# Interface mutations in a minibinder designed against a PaaI family thioesterase

The target was a PaaI family thioesterase from a Euryarchaeota archaeon.

Target sequence: MASPPGPLALENDPRNPCIGCGPDHPTGLRLAFRREGDIVTTTFVASGRFQGWPERLHSGILYLAMLETANWTVYGLRGRVGVPVRTGALDAKRWIATGETLVLRGRLTSSAVDSAKAEIEAADEQGNVVAMLERDYEFLGRDAFLKRMGYETVPAALADALPE

Starting binder sequence: SARLQAERRGLKALREINKQFQKDIDDVAESGNDPALKARLMEKVRAFLAKQGFGKKDEILQSMLADMFRNEGVDLSDQEIRDLLKN

Computed backbone of the complex, before any changes:
Amino acid sequence: MASPPGPLALENDPRNPCIGCGPDHPTGLRLAFRREGDIVTTTFVASGRFQGWPERLHSGILYLAMLETANWTVYGLRGRVGVPVRTGALDAKRWIATGETLVLRGRLTSSAVDSAKAEIEAADEQGNVVAMLERDYEFLGRDAFLKRMGYETVPAALADALPE
Amino acid sequence: SARLQAERRGLKALREINKQFQKDIDDVAESGNDPALKARLMEKVRAFLAKQGFGKKDEILQSMLADMFRNEGVDLSDQEIRDLLKN
């Protein structure tokens, strides 16, 4: 295992501007994640404020929630910010009703020095997998990361995630 | 397992909270988290959870409640979330 196990809330920067996980984002999902052994989890309620078709969760919002879970799975289990290099299709098995609650769970299906692959499942209250997503990552050193992202200096919201 | 059973119990509780209190939740969110509306919602949720037999040792439900209210746009502090389970 690349990171220590533990049933811990994963810390987030309150200045994080992300629409998926920014804790103070005015209209975002505000997802917060926990690590439990080899699994990263969050609970996601399909709030009516995220509906697309009437009384149905917009599939783009489900995709966003699962992409955030993939990112946090890599960060939470490897202790490093992964740069996504391939994102799989959302395999959605049914429509999600507004008001429905899902558990999103992420795990690594591979973990190497410079790369990781994550698999994310969304499960309903009965334990049925209702959506799946895969995402592949590479790990870059600080300078390469800054160059890839086009940052001249480390943004304040990433300061703790990119120590060095 | 005991963890999975606790998770199932928590998910059922969240479904009932949404079913019974969706209007109260929406009112809090749409008001920009008006303190009086928030206090009323908290009292209703706390009473429901107490009636269902949940309490302070239901840590999985505690984290699920925090997640739910964040998704719904209801701003509860960690202490306010704990207070929902203090009976």

All structures and mutational effects were inferred from computational predictions, not measured.

## Asn71Gln

The predicted verdict on Asn71Gln was improved binding. In helix 3 of the binder, Asn71 had hydrogen-bonded to the backbone of target Leu29 and Val45 and rested against target Phe44. Glutamine kept the Val45 bond and a backbone bond to target Arg49, but exchanged the Leu29 and Phe44 contacts for a bond to the backbone of target Thr43. Its extra methylene may have placed the amide better along this strand. Elsewhere, binder Arg8 gained contact with target residues 125 to 127, while binder Glu72 and Asp75 lost polar contacts. This variant became the parent sequence, the best design so far and the basis for further mutation.

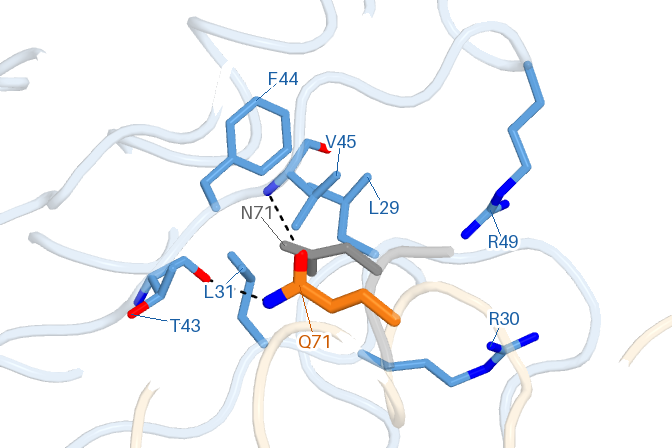
Asn71Gln, with the old side chain in gray, the new one in orange, and target residues including Leu29, Thr43, Phe44 and Val45 in blue. Dashes in these pictures mark polar contacts in a single prediction; a bond that most other predictions lack is treated as absent in the text.

## Glu7Arg and Met64Phe

Once Glu7Arg and Met64Phe were introduced, the modelled interaction weakened sharply. Glu7, in helix 1, had lain against target Val103 and formed a salt bridge with target Arg105, while Met64, in helix 3, had grazed target Thr43 and Val103. The variant could not be placed reliably on the target and was discarded. Repulsion between the arginines was a plausible cause, but it could not be separated from the effect of the phenylalanine.

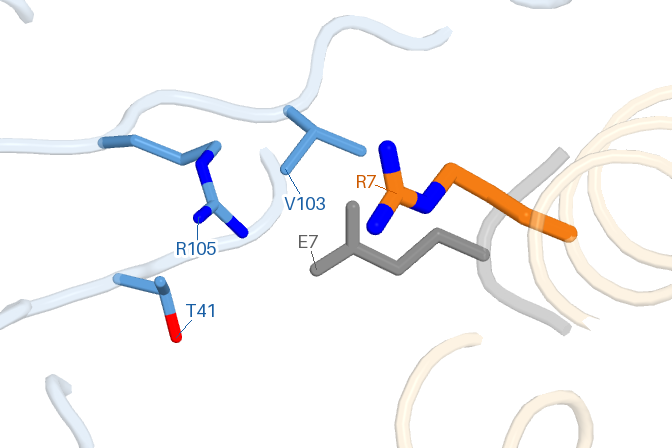
Glu7Arg beside target Thr41, Val103 and Arg105.

## Leu14Tyr and Gln71Tyr

Relative to the parent sequence, Leu14Tyr with Gln71Tyr gave a much poorer predicted binder. Leu14, in helix 1, had contacted target Thr101, and Gln71 had bonded to the backbone of target Thr43 and Val45. No dependable binding arrangement emerged, so the new contacts were unknown. Either ring may have been too bulky, and tyrosine lacks the amide of glutamine. Neither mutation was kept.

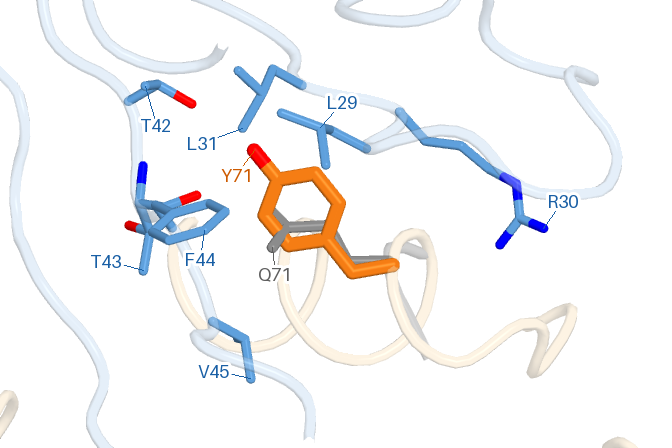
Gln71Tyr, overlaid on the pose of the parent sequence, with target residues including Thr43, Phe44 and Val45.

## Asn18Tyr

The Asn18Tyr variant was predicted to bind the target better. Asn18, in helix 1, had scarcely reached target Val45, Gly99 and Thr101. Tyrosine packed against target Val45, Ser47 and Gly99 and hydrogen-bonded to the backbone of target Gly48, suggesting that a large ring with a polar tip filled a gap. Binder Met64 also settled against target Thr43, and binder Glu72 regained its bond to target Ser47. The mutation joined the parent sequence.

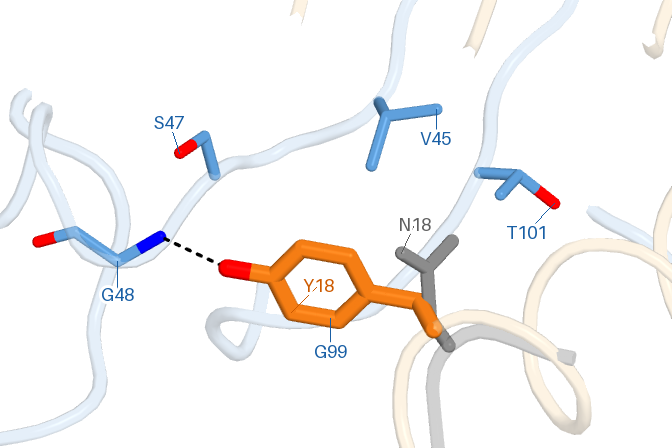
Asn18Tyr among target Val45, Ser47, Gly48, Gly99 and Thr101.

## Glu7Ile

The computed effect of Glu7Ile on binding was strongly unfavorable. Isoleucine could not form the salt bridge with target Arg105 and, although hydrophobic, only brushed target Val103. Along helix 1, Arg3 and Arg8 each lost a packing contact, and Leu11 lost its backbone hydrogen bond to target Thr101. This single mutation, which was rejected, suggested that the charge pair helped to seat the helix.

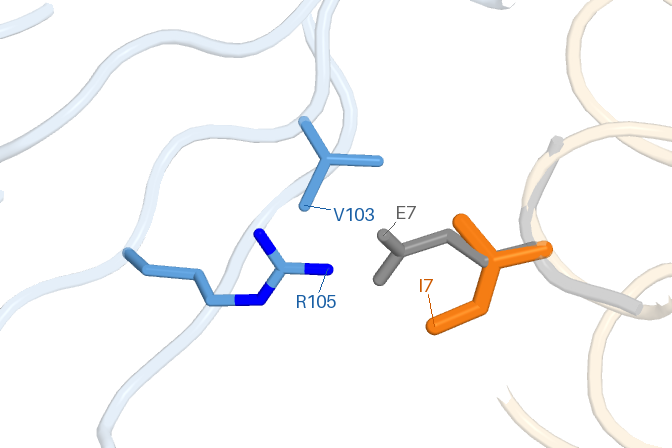
Glu7Ile facing target Val103 and Arg105.

## Leu14His

For Leu14His, the verdict was substantially worse predicted binding. Histidine preserved the contact with target Thr101 and added a hydrogen bond to it. However, binder Glu7 lost its packing against target Val103, as did binder Arg8 against target Glu125 and Gly127. The polar ring may have displaced helix 1 at a cost that the new bond could not repay. Leucine was retained.

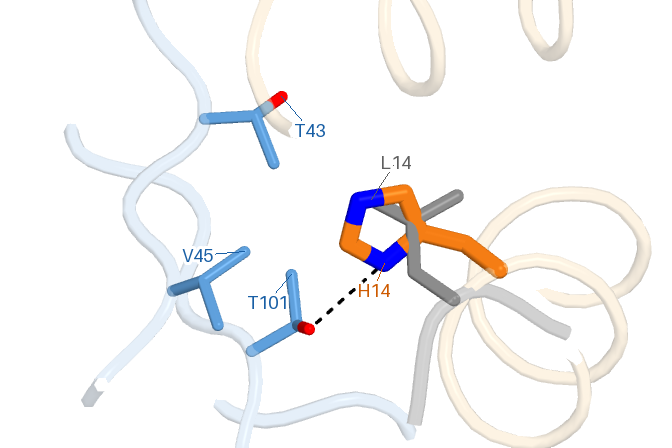
Leu14His near target Thr43, Val45 and Thr101.

## Arg8Met and Ser63Leu

With Arg8Met and Ser63Leu in place, the predicted interaction strengthened. Met8, in helix 1, lay against the same target loop residues as arginine had, Glu125, Gln126 and Gly127. Leu63, in helix 3, kept the serine's contact with target Arg34 and also reached target Pro7. Binder Leu11 gained contact with target Asp124, while binder Arg3 ceased to pack against target Glu36. Added nonpolar contact may have explained the gain, although neither mutation was tested alone. Both entered the parent sequence.

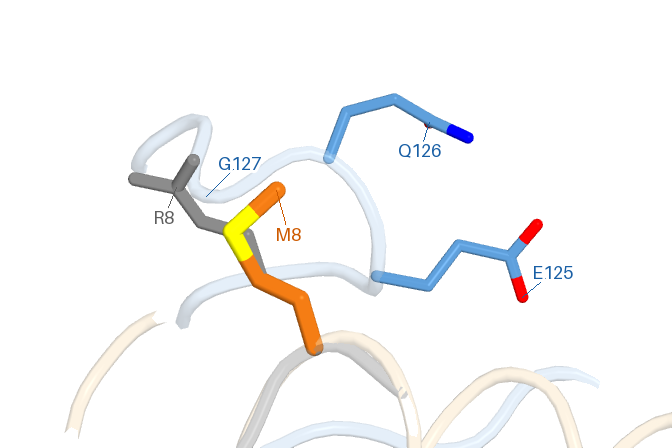
Arg8Met alongside target Glu125, Gln126 and Gly127.

## Glu7Tyr and Met64Lys

Compared with the parent sequence, Glu7Tyr with Met64Lys made a far poorer binder in the predictions. The variant had no well-defined position on the target. It removed the acidic partner of target Arg105, and replaced the methionine on target Thr43 with a positive charge that might have been repelled by nearby target arginines. Either mutation could have been responsible, and both were set aside.

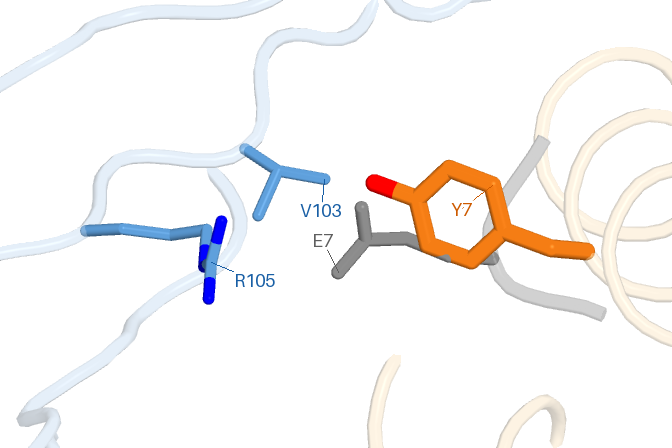
Glu7Tyr with target Val103 and Arg105.

## Met64Leu

The Met64Leu variant was expected to bind much worse. Leucine contacted target Thr43 just as methionine had, so the local contacts did not explain the result. In helix 1, Arg3 regained packing against target Glu36, but Met8 lost target Gly127, and Leu11 lost both its bond to target Thr101 and its contact with target Leu102. The branched side chain may have altered how the two helices sat together. Methionine was retained.

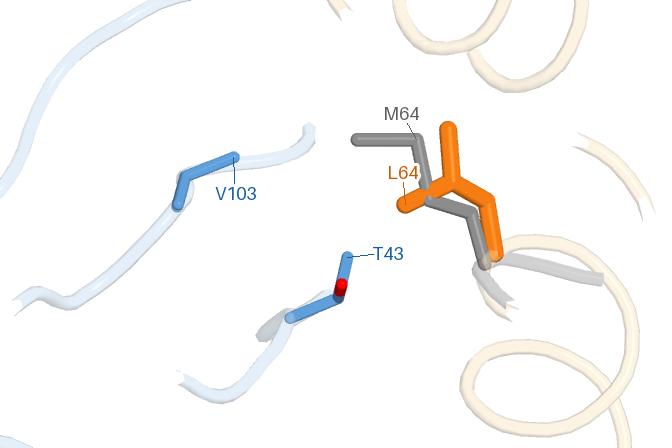
Met64Leu near target Thr43 and Val103.

## Lys51Glu

The predicted effect of Lys51Glu was essentially null. Neither residue at this helix 2 position made a persistent contact with the target, which probably explained why a charge reversal was tolerated. The parent sequence was unchanged.

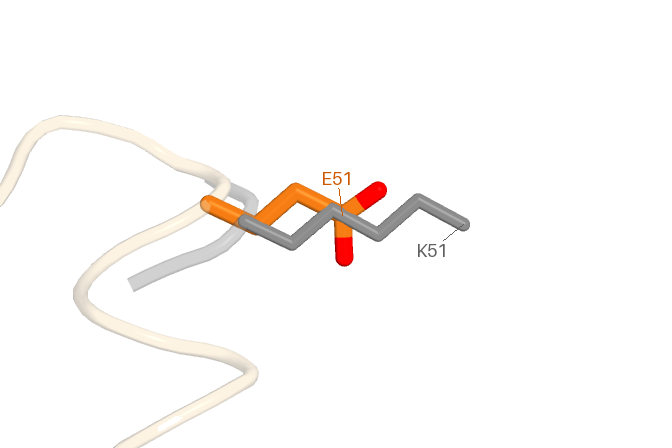
Lys51Glu, with no target residue close enough to be drawn.

## Leu63Phe

The verdict on Leu63Phe was that predicted binding held about steady. Phenylalanine covered target Pro7 and Arg34, as leucine had. New packing of binder Arg70 against target Arg30 and of binder Gln71 against target Phe50 brought no clear benefit. The site appeared to accept either hydrophobic side chain, and leucine stayed.

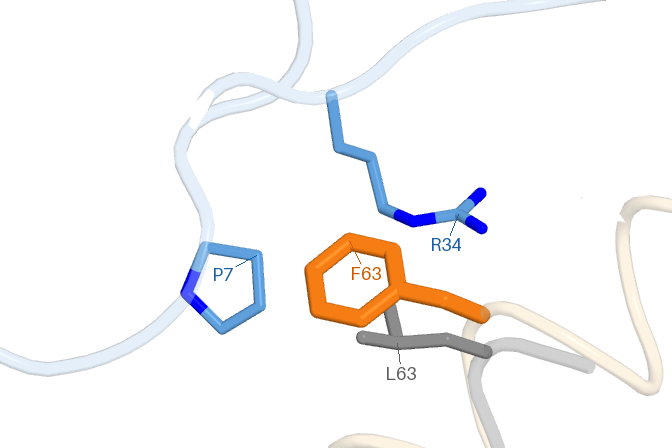
Leu63Phe beside target Pro7 and Arg34.

## Asp67Ser

After Asp67Ser was introduced, the computed interaction weakened greatly. Asp67, in helix 3, had formed a salt bridge with target Arg34 and hydrogen bonds to both the backbone and side chain of target Thr43. The shorter, neutral serine only skimmed target Ala32, Thr42 and Thr43, and binder Arg70 lost a bond to the backbone of target Arg30. Packing gained elsewhere apparently could not replace this polar network, and the mutation was dropped.

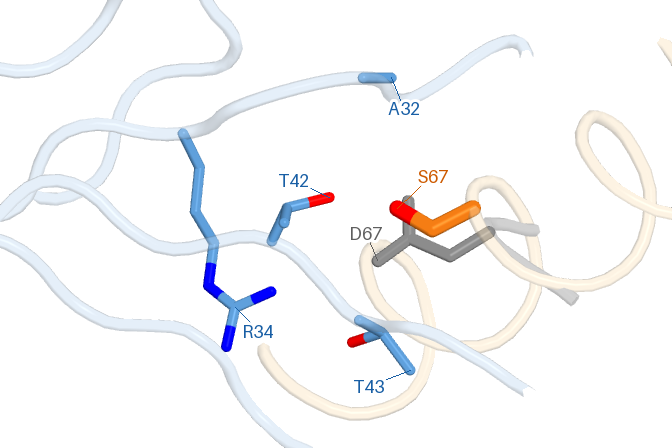
Asp67Ser with target Ala32, Arg34, Thr42 and Thr43.

## Arg15Lys and Met64Arg

Against the parent sequence, Arg15Lys with Met64Arg yielded a poorer predicted binder. In helix 1, Lys15 preserved the arginine's packing and salt bridge with target Glu125. Arg64 kept the contact with target Thr43, hydrogen-bonded to it and reached target Val103, but brought positive charge close to target Arg34 and Arg105. Binder Glu7 and Met8 lost packing, although other positions gained some. Repulsion was a reasonable explanation, but a cost from the lysine could not be excluded. Neither mutation was carried forward.

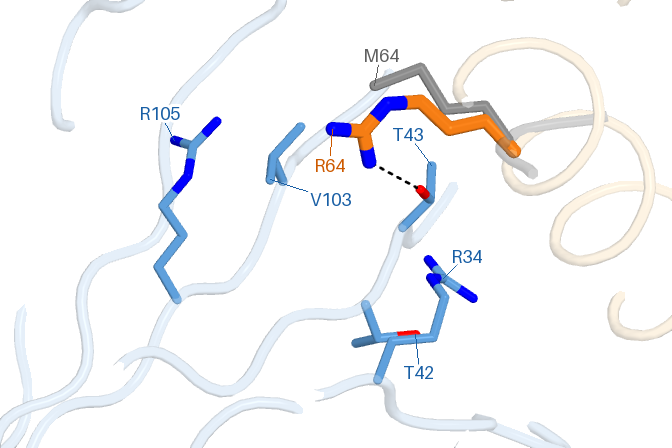
Met64Arg among target Arg34, Thr42, Thr43, Val103 and Arg105.

## Arg15Asn

The Arg15Asn variant was predicted to bind far less well. Asparagine hydrogen-bonded to target Thr101 and Glu125, but gave up the arginine's salt bridge and packing with Glu125. Binder Leu11 also lost its own bond to target Thr101, and binder Tyr18 lost contact with target Ser47. Neutral hydrogen bonds seemed a poor substitute for a long, positively charged side chain, and arginine remained.

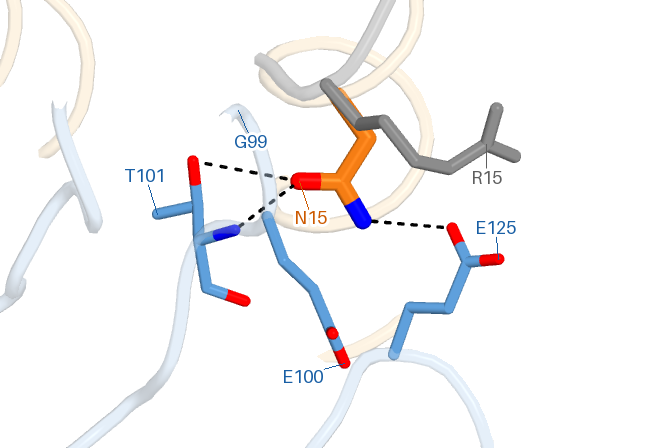
Arg15Asn near target Gly99, Glu100, Thr101 and Glu125.

## Asp67Met

The modelled effect of Asp67Met was highly unfavorable. Methionine lay against target Arg34, Thr42 and Thr43 but formed neither the aspartate's salt bridge nor its hydrogen bonds, and binder Met64 lost contact with target Thr43. Together with the serine variant, this implied that the site depended on the carboxylate more than on being filled. Aspartate was kept.

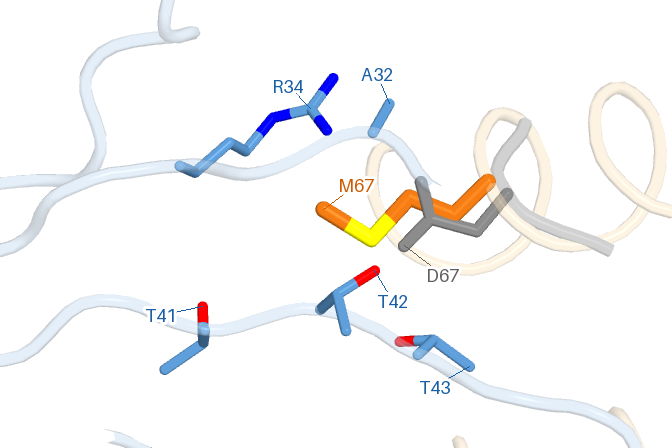
Asp67Met with target Ala32, Arg34, Thr41, Thr42 and Thr43.

## Lys12Ala and Tyr18Ser

For Lys12Ala with Tyr18Ser, the verdict was a large loss of predicted binding. In helix 1, Ala12 still contacted target Glu125, as lysine had. Ser18 made only glancing contact with target Gly99 and lost the tyrosine's interactions with target Val45, Ser47 and Gly48. The contacts of binder Met64 and Glu72 that had arrived with the tyrosine also disappeared. This pointed to position 18, although the pair did not isolate it. The parent sequence stood.

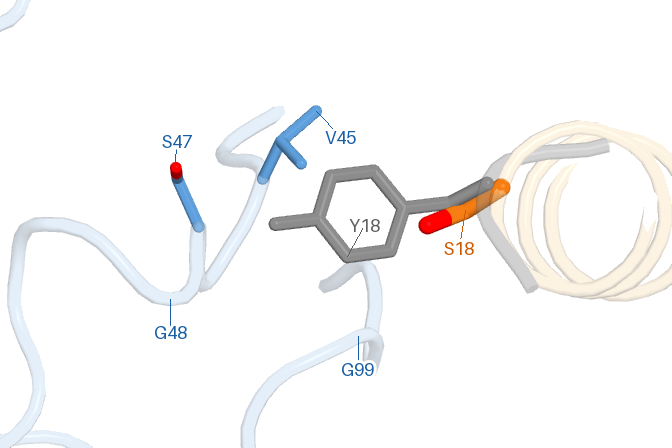
Tyr18Ser beside target Val45, Ser47, Gly48 and Gly99.

## Arg8Met, Asn18Tyr, Ser63Leu and Asn71Gln combined

The best design carried these four mutations. It was predicted to bind far better than the starting sequence, through a confidently modelled interface.

Final binder sequence: SARLQAEMRGLKALREIYKQFQKDIDDVAESGNDPALKARLMEKVRAFLAKQGFGKKDEILQLMLADMFRQEGVDLSDQEIRDLLKN

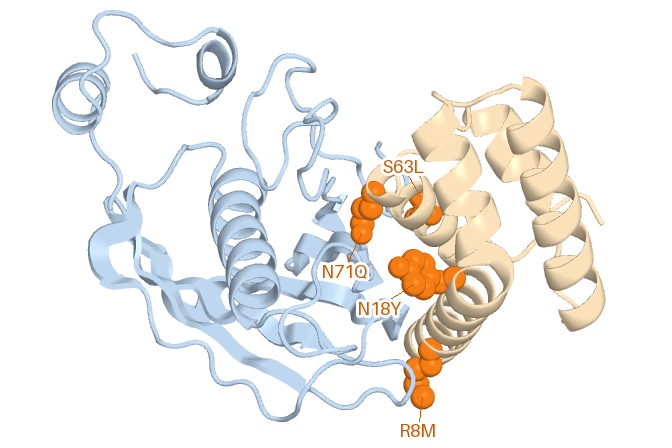
The final complex, with the target in pale blue, the binder in pale orange, and the side chains that differed from the start as orange spheres.

Overall, the predictions favored a binder whose helices 1 and 3 complemented the target's charges, with Glu7 opposite target Arg105, Asp67 opposite target Arg34 and Thr43, and Arg15 opposite target Glu125. They also favored side chains long enough to reach the target's backbone, namely glutamine at binder position 71 and tyrosine at 18. Nonpolar packing completed the interface, with binder Met8, Leu11 and Leu14 covering the target surface around Thr101 and Glu125, methionine at binder position 64, and leucine or phenylalanine at 63.

The predictions disfavored removing any of those three charges, or replacing binder Leu14 with histidine or binder Met64 with leucine. On the less direct evidence of paired mutations, they also argued against a positive or aromatic residue at binder position 64, tyrosine at 14 or 71, and a small residue at 18. An added hydrogen bond did not improve predicted binding when it came with a lost salt bridge, neighboring like charges or loosened packing along helix 1.